# Antibody Fv variants against a bacterial Trm112 family protein

The target is a bacterial Trm112 family protein: MVAQALLDILVCPESKQELRPAEPGLLARLNGRMAAGTLINRGGEQVKESLEEGLVREDGRLLFPVRQNIPIMLIEEAIPLVD

The starting Fv, numbered sequentially along each chain: VH: EVQLVQSGAEVKKPGSSVKVSCKASGYTFRNYNISWVRQAPGQGLEWMGEIMLLSGVIYYAQKFQGRVTITADESTSTAYMELSSLRSEDTAVYYCAREHAILPLGTDYWGQGTLVTVSS VL: NFMLTQPHSVSESPGKTVTISCTRSSGSIRPKYLQWYQQRPGSAPTTVIYRGTNRPSGVPDRFSGSIDSSSNSASLTISGLKTEDEADYYCQSLDTSVHDYVFGGGTKLTVL

Predicted structure:
């Protein structure tokens, strides 16, 4: 689980929008797409590891993976959430 | 030590362009956003735009959209702001400033300012 | 789009306390994006408060920031006023919907 103190200060490196923890239902849907081989990150790479946690951007359009309690704050690793 | 050193003062004619440089040293350039703020004589601070070096995204204040161009050269750790179609009301001190890319710690270092005077 | 409104000027005697307000015109004030800058005459601005209440290293603890959500405002409070505190003070915030920073109009602090 990402520490609350870190969540209070992290922003998207692209837009400076706030981030919030992803709901379990969203993570389950993304993991279903990951298992089907259809989950692609902003860098164009297939996501091959399940998402236990994620940080959703204020506008709801992007998710940053959290791995081993470490937010992956790289835009190319982020997962688009629209359409 | 962290420094932002700007190019020298300029006198320009209306209708021309000016390009101000901001050379950064003492830190990892790409980990910080570079923003541009101006201040006309006797007036308040006015944000012009910023470059988000980590993501490559550039933002412009709506007031300056179409007249301002912000660029950076990572090989020289230098940011640039170019303002075109200059008018007398563009006479101001132009500042660059840095802010951490992902931690909103506020602007912690400012350049010394560049006076641009637009007169006929 | 929102505006940040500050009093044009404030004054107080050395050793006393002054508070400078910054009121947001629309939408809720957001502490994470709220900064205060000090600008002495002839100098570049410096940050005295970030994220609404935090002091950068080197800023005296007599400078404090606060947020009042009921009045939709932020405040900069300077206690134990010194003549060196005489400066212009600006609040600033970010409109994340359009990625545009907004400065308040500035407050001239005079220390009598």
């Amino acid at each position: 689980m990402v520490a609350q103190a870190l969540l209070d200060i992290l922003v998207c490196p692209e837009s400076k929008q706030e981030l919030r923890p992803a709901e379990p239902g969203l993570l389950a849907r993304l993991n279903g797409r990951m298992a089907a081989g259809t989950l692609i990150n902003r860098g164009g790479e297939q996501v091959k590891e399940s998402l236990e946690e994620g940080l959703v951007r204020e506008d709801g359009r992007l998710l940053f993976p959290v791995r081993q309690n470490i937010p992956i704050m790289l835009i190319e690793e982020a997962i688009p959430l629209v359409d | 030590e962290v420094q932002l050193v700007q190019s020298g003062a300029e006198v320009k004619k209306p209708g021309s362009s000016v390009k101000v440089s901001c050379k950064a040293s003492g830190y990892t350039f790409r980990n910080y956003n570079i923003s541009w703020v101006r201040q006309a004589p006797g007036q308040g601070l006015e944000w012009m735009g910023e470059i988000m070096l980590l993501s490559g995204v550039i933002y412009y204040a709506q007031k300056f959209q179409g007249r301002v161009t912000i660029t950076a050269d990572e090989s020289t750790s230098t940011a640039y702001m170019e303002l075109s179609s200059l008018r007398s009301e563009d006479t101001a001190v132009y500042y660059c400033a840095r802010e951490h890319a992902i931690l909103p710690l506020g602007t912690d270092y400012w350049g010394q300012g560049t006076l641009v005077t637009v007169s006929s | 789009n929102f505006m940040l409104t500050q009093p044009h000027s404030v004054s107080e005697s050395p050793g006393k306390t002054v508070t400078i307000s910054c009121t947001r015109s629309s939408g809720s004030i957001r502490p994470k994006y709220l900064q205060w800058y000090q600008q002495r005459p002839g100098s570049a601005p410096t940050t005295v408060i970030y994220r609404g209440t935090n002091r950068p290293s080197g800023v005296p603890d007599r400078f404090s920031g606060s947020i009042d959500s009921s009045s939709n405002s932020a405040s900069l409070t300077i206690s134990g006023l010194k003549t060196e505190d005489e400066a212009d003070y600006y609040c600033q915030s970010l409109d994340t919907s359009v990625h545009d920073y907004v400065f308040g109009g500035g407050t001239k602090l005079t220390v009598l």

All structures here are predicted, and every binding outcome is computed from their interfaces rather than measured.

## Heavy serine 55 to valine

Changing heavy serine 55 to valine in CDR-H2 gives a variant that is predicted to bind better than the start. Serine lies against target Glu14, whereas valine meets target Pro13 and the helical Ile75. This nonpolar patch probably suits valine better than a polar hydroxyl. The variant becomes the baseline.

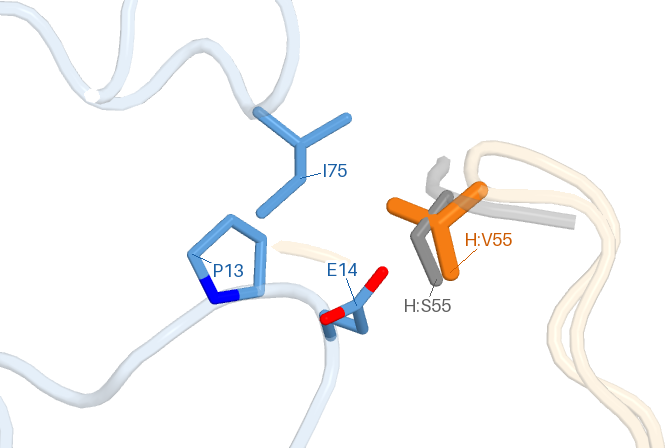
Heavy serine 55 to valine beside target Pro13, Glu14 and Ile75, with the old side chain gray, the new one orange and target residues blue. Each close-up shows one of several predicted models, with close polar atoms joined by dashes; the text goes by what most predictions agree on, which may be fewer bonds.

## Light arginine 30 to glutamate

Light arginine 30 to glutamate in CDR-L1 makes binding far less likely, by the model. Arginine forms salt bridges with target Glu18 and Glu58. Glutamate finds no lasting partner, and the pose shifts, plausibly because like charges now face each other. The baseline keeps arginine.

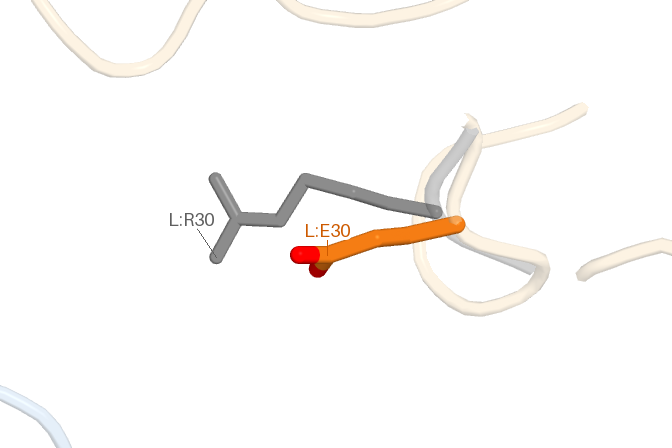
Light arginine 30 to glutamate, with the old binder superimposed on the new pose and no target residue near enough to draw.

## Heavy tyrosine 59 to lysine

With heavy tyrosine 59 to lysine in CDR-H2, the Fv is predicted to bind worse. Tyrosine hydrogen-bonds to the backbone of target Glu14, which lysine only grazes, and heavy Met52 loses its contact with target Lys16. A flexible chain seems unable to position a donor as the rigid ring does, and tyrosine stays.

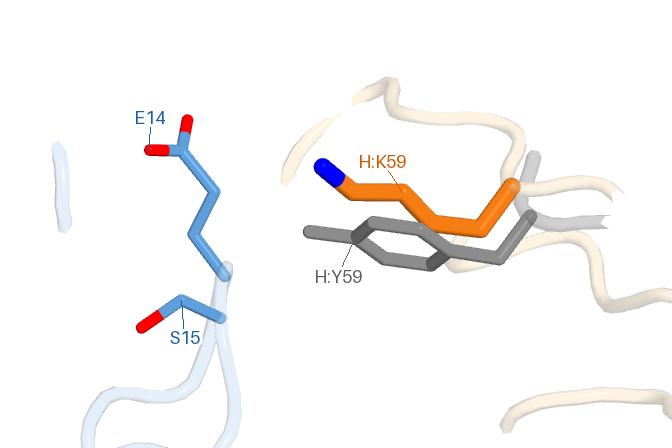
Heavy tyrosine 59 to lysine, with target Glu14 and Ser15.

## Heavy valine 55 to isoleucine

Heavy valine 55 to isoleucine lowers the modelled likelihood of binding. Isoleucine rests against target Glu14 and gives up valine's contacts with target Pro13 and Ile75. Hydrophobicity alone appears insufficient, since the larger side chain may fit the patch poorly. Valine is retained.

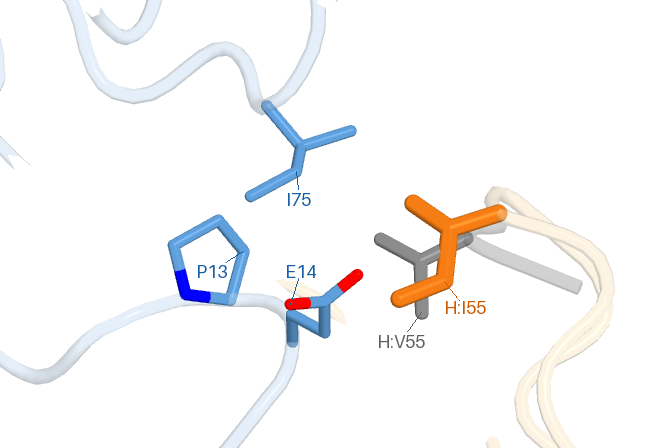
Heavy valine 55 to isoleucine, with target Pro13, Glu14 and Ile75.

## Light leucine 94 to aspartate and histidine 99 to leucine

Combining light leucine 94 to aspartate with light histidine 99 to leucine in CDR-L3 gives far worse predicted binding. Aspartate scarcely reaches target Lys16, which the original leucine lies against. Light Leu99 still touches that lysine but cannot make histidine's hydrogen bond to the target Ser15 backbone. Light Thr96 also loses its bond to target Glu58. Either replacement could be responsible, and neither is kept.

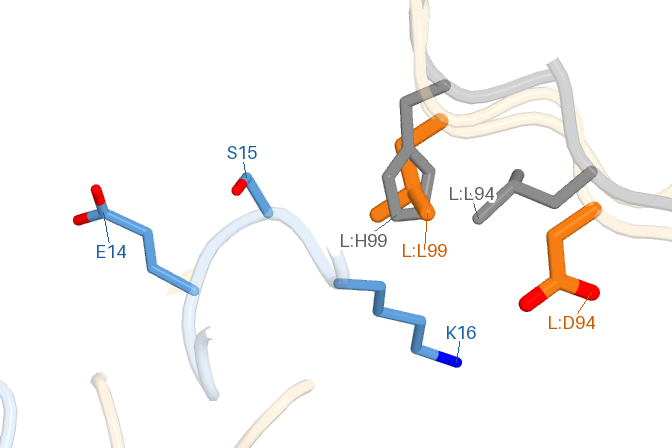
Light leucine 94 to aspartate and histidine 99 to leucine, with target Glu14, Ser15 and Lys16.

## Heavy glutamate 50 to tyrosine

The CDR-H2 replacement of heavy glutamate 50 to tyrosine leaves the Fv far less likely to bind, by the model. A salt bridge with target Lys16 becomes simple packing, and hydrogen bonds disappear between light Tyr101 and target Lys16 and between light Thr96 and target Glu58. Lost charge and added bulk probably both contribute. The baseline is unchanged.

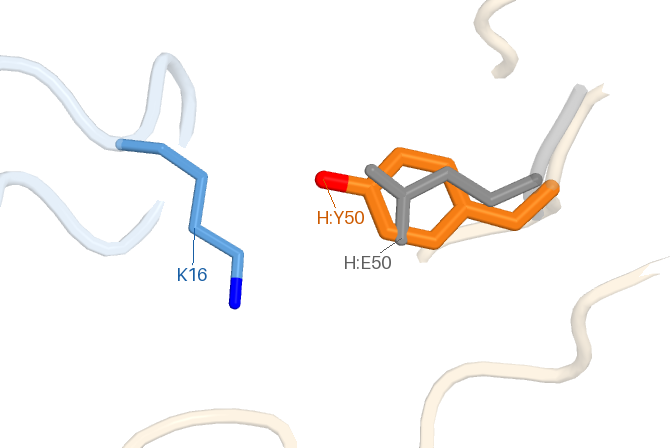
Heavy glutamate 50 to tyrosine, with target Lys16.

## Heavy glutamate 50 to tyrosine and light tyrosine 101 to arginine

A variant pairing heavy glutamate 50 to tyrosine with light tyrosine 101 to arginine is predicted to bind far worse and is set aside. The original residues engage target Lys16 through a salt bridge and a hydrogen bond, respectively. The new pose is too uncertain to assign contacts, although removing an acid and adding a positive charge near a lysine is plausibly unfavorable.

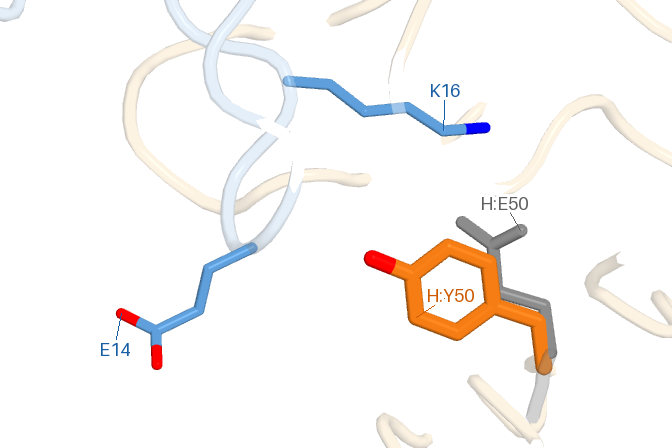
Heavy glutamate 50 to tyrosine, with the variant superimposed on the baseline pose beside target Glu14 and Lys16.

## Light lysine 32 to valine

Light lysine 32 to valine in CDR-L1 leaves predicted binding about the same. Lysine hydrogen-bonds to the backbone of target Leu7, Asp8 and Leu10 and forms a salt bridge with target Glu18, while valine merely touches that glutamate. The contacts do not explain why so much can be lost without cost. Lysine remains in the baseline.

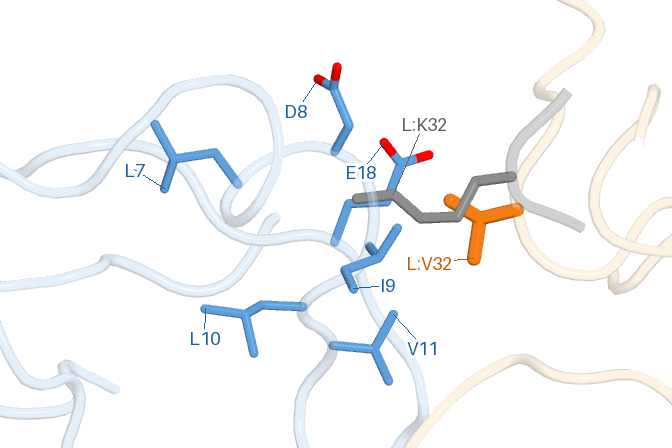
Light lysine 32 to valine, with target Leu7 through Val11 and Glu18.

## Light arginine 30 to asparagine

By the model, light arginine 30 to asparagine makes binding far less likely. Asparagine offers a hydrogen bond to target Glu18 in place of the salt bridges to target Glu18 and Glu58, and light Thr96 loses its bond to the latter. Even a neutral residue fares badly, suggesting that arginine's charge and reach matter. Arginine stays.

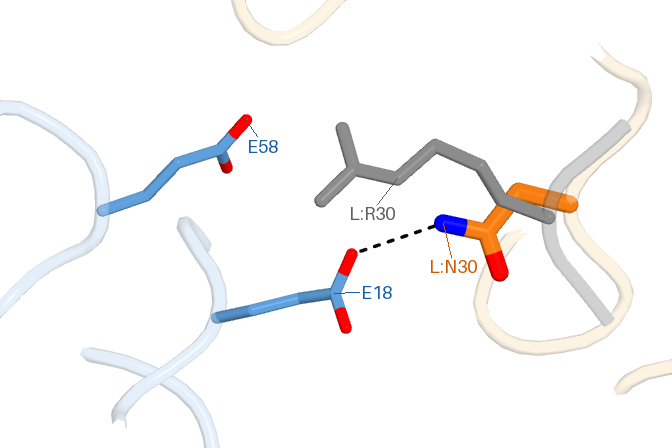
Light arginine 30 to asparagine, with target Glu18 and Glu58.

## Light tyrosine 101 to alanine

After light tyrosine 101 to alanine in CDR-L3, the Fv is predicted to bind about as well as before. The hydrogen bond to target Lys16 disappears, while heavy Ile102 gains contacts with target Val11, Pro13 and Met73. The bond may be dispensable, or those gains may offset it. Alanine is not carried forward.

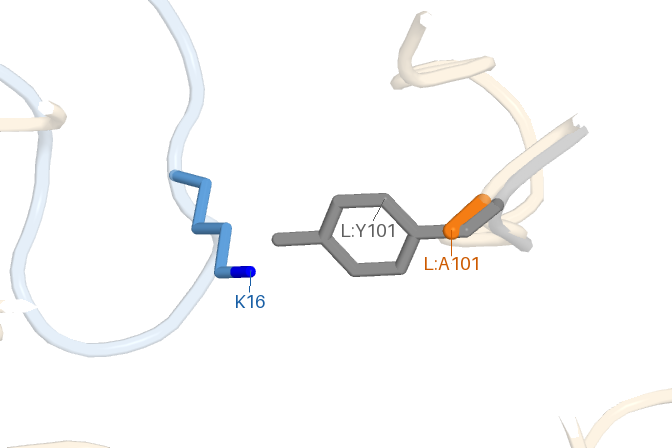
Light tyrosine 101 to alanine, with target Lys16.

## Heavy tyrosine 59 to threonine

Heavy tyrosine 59 to threonine worsens predicted binding. Threonine has a hydroxyl but is probably too short to reproduce tyrosine's bond to the target Glu14 backbone. Heavy Met52 and light His99 also lose contact with target Lys16, and the histidine no longer bonds to target Ser15. The baseline keeps tyrosine.

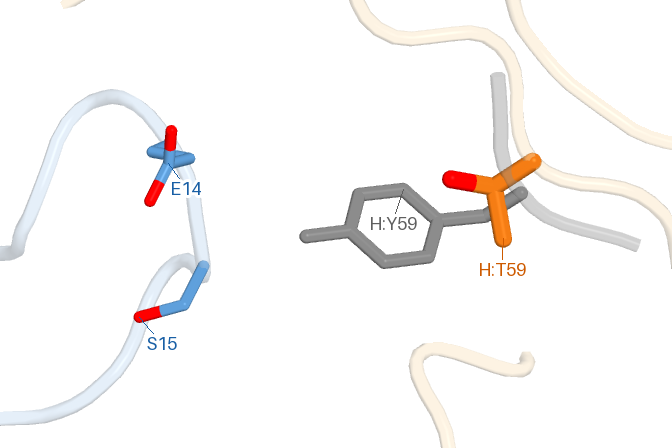
Heavy tyrosine 59 to threonine, with target Glu14 and Ser15.

## Heavy asparagine 33 to aspartate and light threonine 96 to histidine

Together, heavy asparagine 33 to aspartate in CDR-H1 and light threonine 96 to histidine in CDR-L3 make binding far less likely in the model. Aspartate forms a salt bridge with target Lys16, which asparagine only brushes, but heavy Glu99 and light Tyr101 lose their bonds to that lysine. Histidine preserves threonine's contact with target Gln17 without its hydrogen bond to target Glu58. This variant cannot separate the effects, and both replacements are dropped.

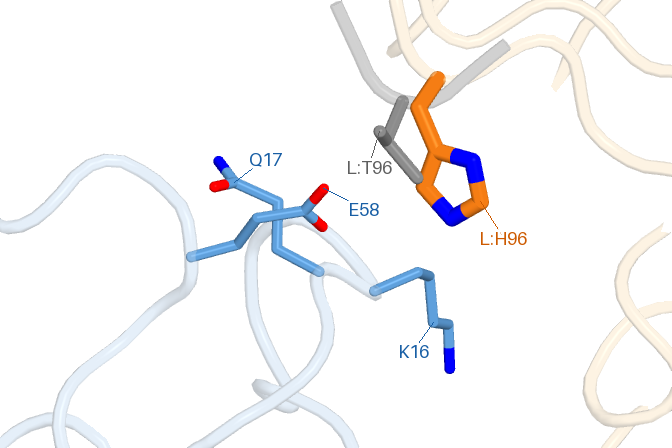
Light threonine 96 to histidine, with target Lys16, Gln17 and Glu58.

## Heavy valine 55 to alanine and light tyrosine 101 to valine

With heavy valine 55 to alanine and light tyrosine 101 to valine, the Fv is predicted to bind better. Alanine keeps the contact with target Ile75 and adds target Glu14, while neighboring heavy Leu54 settles against target Pro13. Light Val101 gives up the bond to target Lys16, and heavy Ile102 gains a backbone hydrogen bond with target Val11. Smaller side chains may let the loops seat differently, though neither replacement can take sole credit. Both enter the baseline.

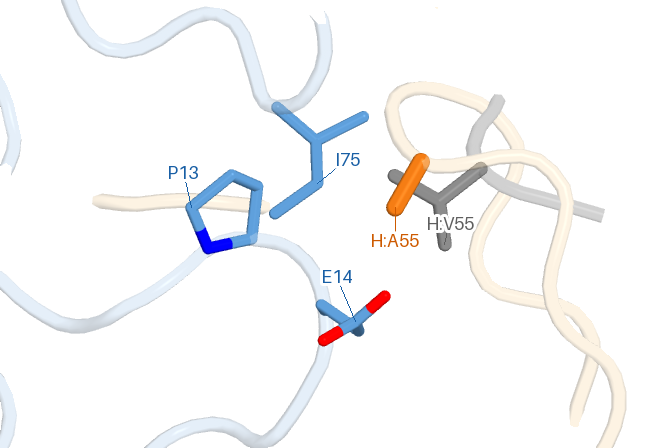
Heavy valine 55 to alanine, with target Pro13, Glu14 and Ile75.

## Light tyrosine 33 to tryptophan

Light tyrosine 33 to tryptophan in CDR-L1 yields a variant less likely to bind, by the model. Tyrosine hydrogen-bonds to the backbone at target Lys16 and Glu18, and tryptophan keeps only the bond to the lysine. This may be because a hydroxyl can both donate and accept, whereas the indole NH only donates. Tyrosine is retained.

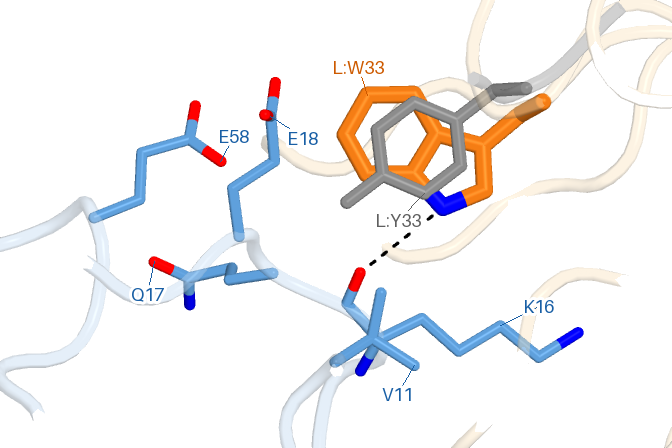
Light tyrosine 33 to tryptophan, with target Val11, Lys16, Gln17, Glu18 and Glu58.

## Heavy asparagine 33 to aspartate

On its own, heavy asparagine 33 to aspartate gives a variant predicted to bind far worse. A glancing contact with target Lys16 again becomes a salt bridge, and heavy Leu103 loses touch with target Leu10. The contacts do not account for so large a decline, though another acid near heavy Glu50 and Glu99 might overload the site with negative charge. Asparagine stays.

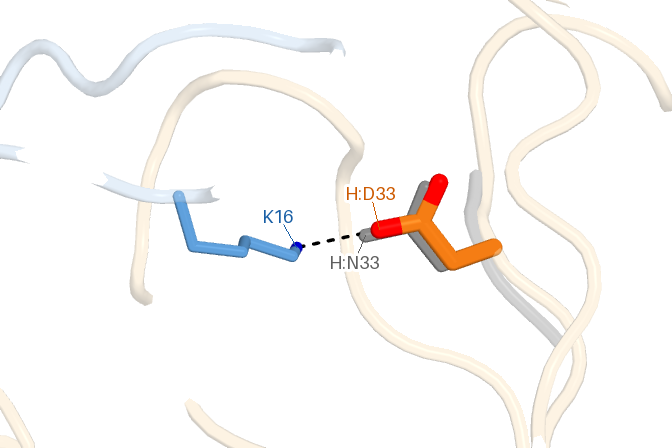
Heavy asparagine 33 to aspartate, with target Lys16.

## Heavy glutamate 50 to glutamine

Heavy glutamate 50 to glutamine reduces the modelled likelihood of binding. The salt bridge with target Lys16 fades to a marginal contact. Since glutamine is nearly the same size, the result points to the charge itself, and tyrosine's bulk may explain its larger penalty here. The baseline keeps glutamate.

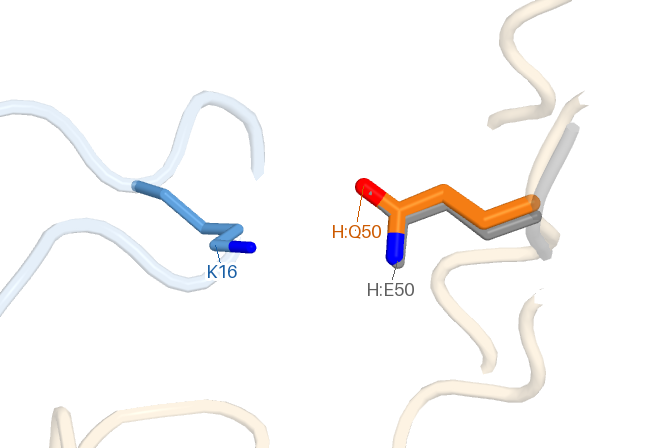
Heavy glutamate 50 to glutamine, with target Lys16.

## Heavy proline 104 to asparagine

Changing heavy proline 104 to asparagine in CDR-H3 makes the Fv more likely to bind, by the model. Asparagine preserves the contact with target Val11 and adds a backbone-to-backbone hydrogen bond with target Ile9. Proline lacks an amide hydrogen, so the benefit may come from the main chain. Heavy Leu105 also meets target Ile9, and light Arg51 bonds to the target Asp8 backbone. This variant becomes the baseline.

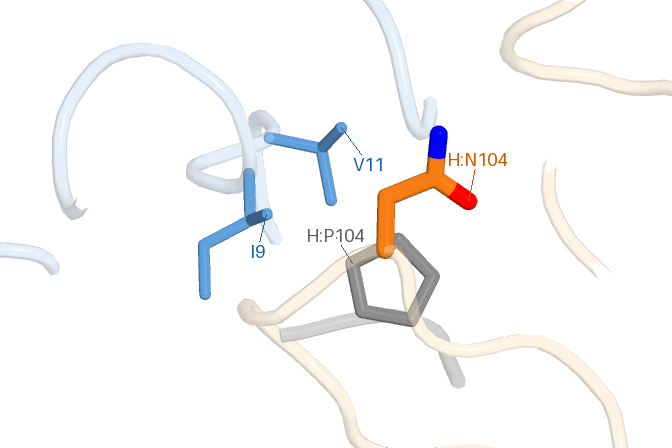
Heavy proline 104 to asparagine, with target Ile9 and Val11.

## Heavy isoleucine 102 to phenylalanine

Heavy isoleucine 102 to phenylalanine in CDR-H3 leaves predicted binding essentially unchanged. Either residue contacts target Leu10, Pro13 and Met73 and makes a backbone hydrogen bond with target Val11. The ring appears tolerated, although heavy Leu54 and Ala55 lose their contacts with target Pro13. Isoleucine is retained.

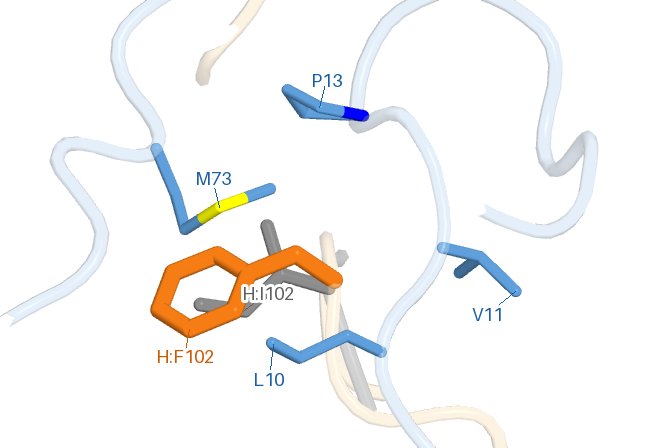
Heavy isoleucine 102 to phenylalanine, with target Leu10, Val11, Pro13 and Met73.

## Heavy Ala55, heavy Asn104 and light Val101 together

The best design overall carries heavy serine 55 to alanine, heavy proline 104 to asparagine and light tyrosine 101 to valine. It is predicted to bind far better than the start, with a confidently modelled interface.

Its sequence: VH: EVQLVQSGAEVKKPGSSVKVSCKASGYTFRNYNISWVRQAPGQGLEWMGEIMLLAGVIYYAQKFQGRVTITADESTSTAYMELSSLRSEDTAVYYCAREHAILNLGTDYWGQGTLVTVSS VL: NFMLTQPHSVSESPGKTVTISCTRSSGSIRPKYLQWYQQRPGSAPTTVIYRGTNRPSGVPDRFSGSIDSSSNSASLTISGLKTEDEADYYCQSLDTSVHDVVFGGGTKLTVL

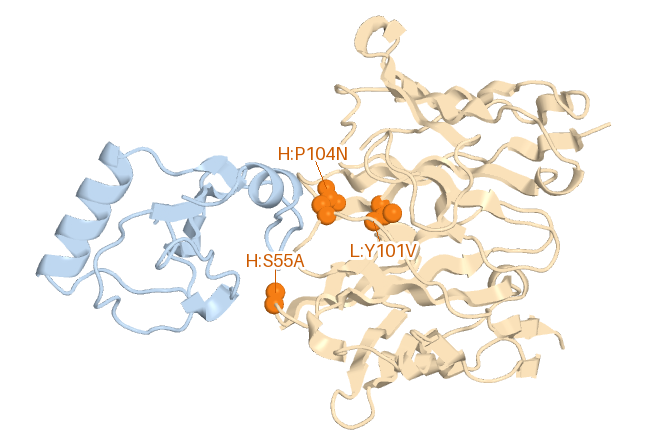
The whole final complex, with the target pale blue, the binder pale orange and side chains that differ from the start as orange spheres.

The predictions favor a binder organized around target Lys16, with salt bridges from heavy Glu50 and Glu99 and packing from heavy Met52 and light Leu94 and His99. They favor arginine at light 30, facing target Glu18 and Glu58, and tyrosines at heavy 59 and light 33 to bond with the target loop's backbone. Near target Pro13 and Ile75, they prefer a small nonpolar residue at heavy 55. In CDR-H3, heavy 102 accepts isoleucine or phenylalanine, and heavy 104 appears to benefit from a backbone able to bond with target Ile9. Light 32 tolerates valine, and light 101 tolerates small nonpolar residues.

The predictions argue against removing the charge at heavy 50 or light 30, adding an acid at heavy 33, replacing the backbone-binding tyrosines, enlarging heavy 55 beyond valine, or combining light Asp94 with light Leu99.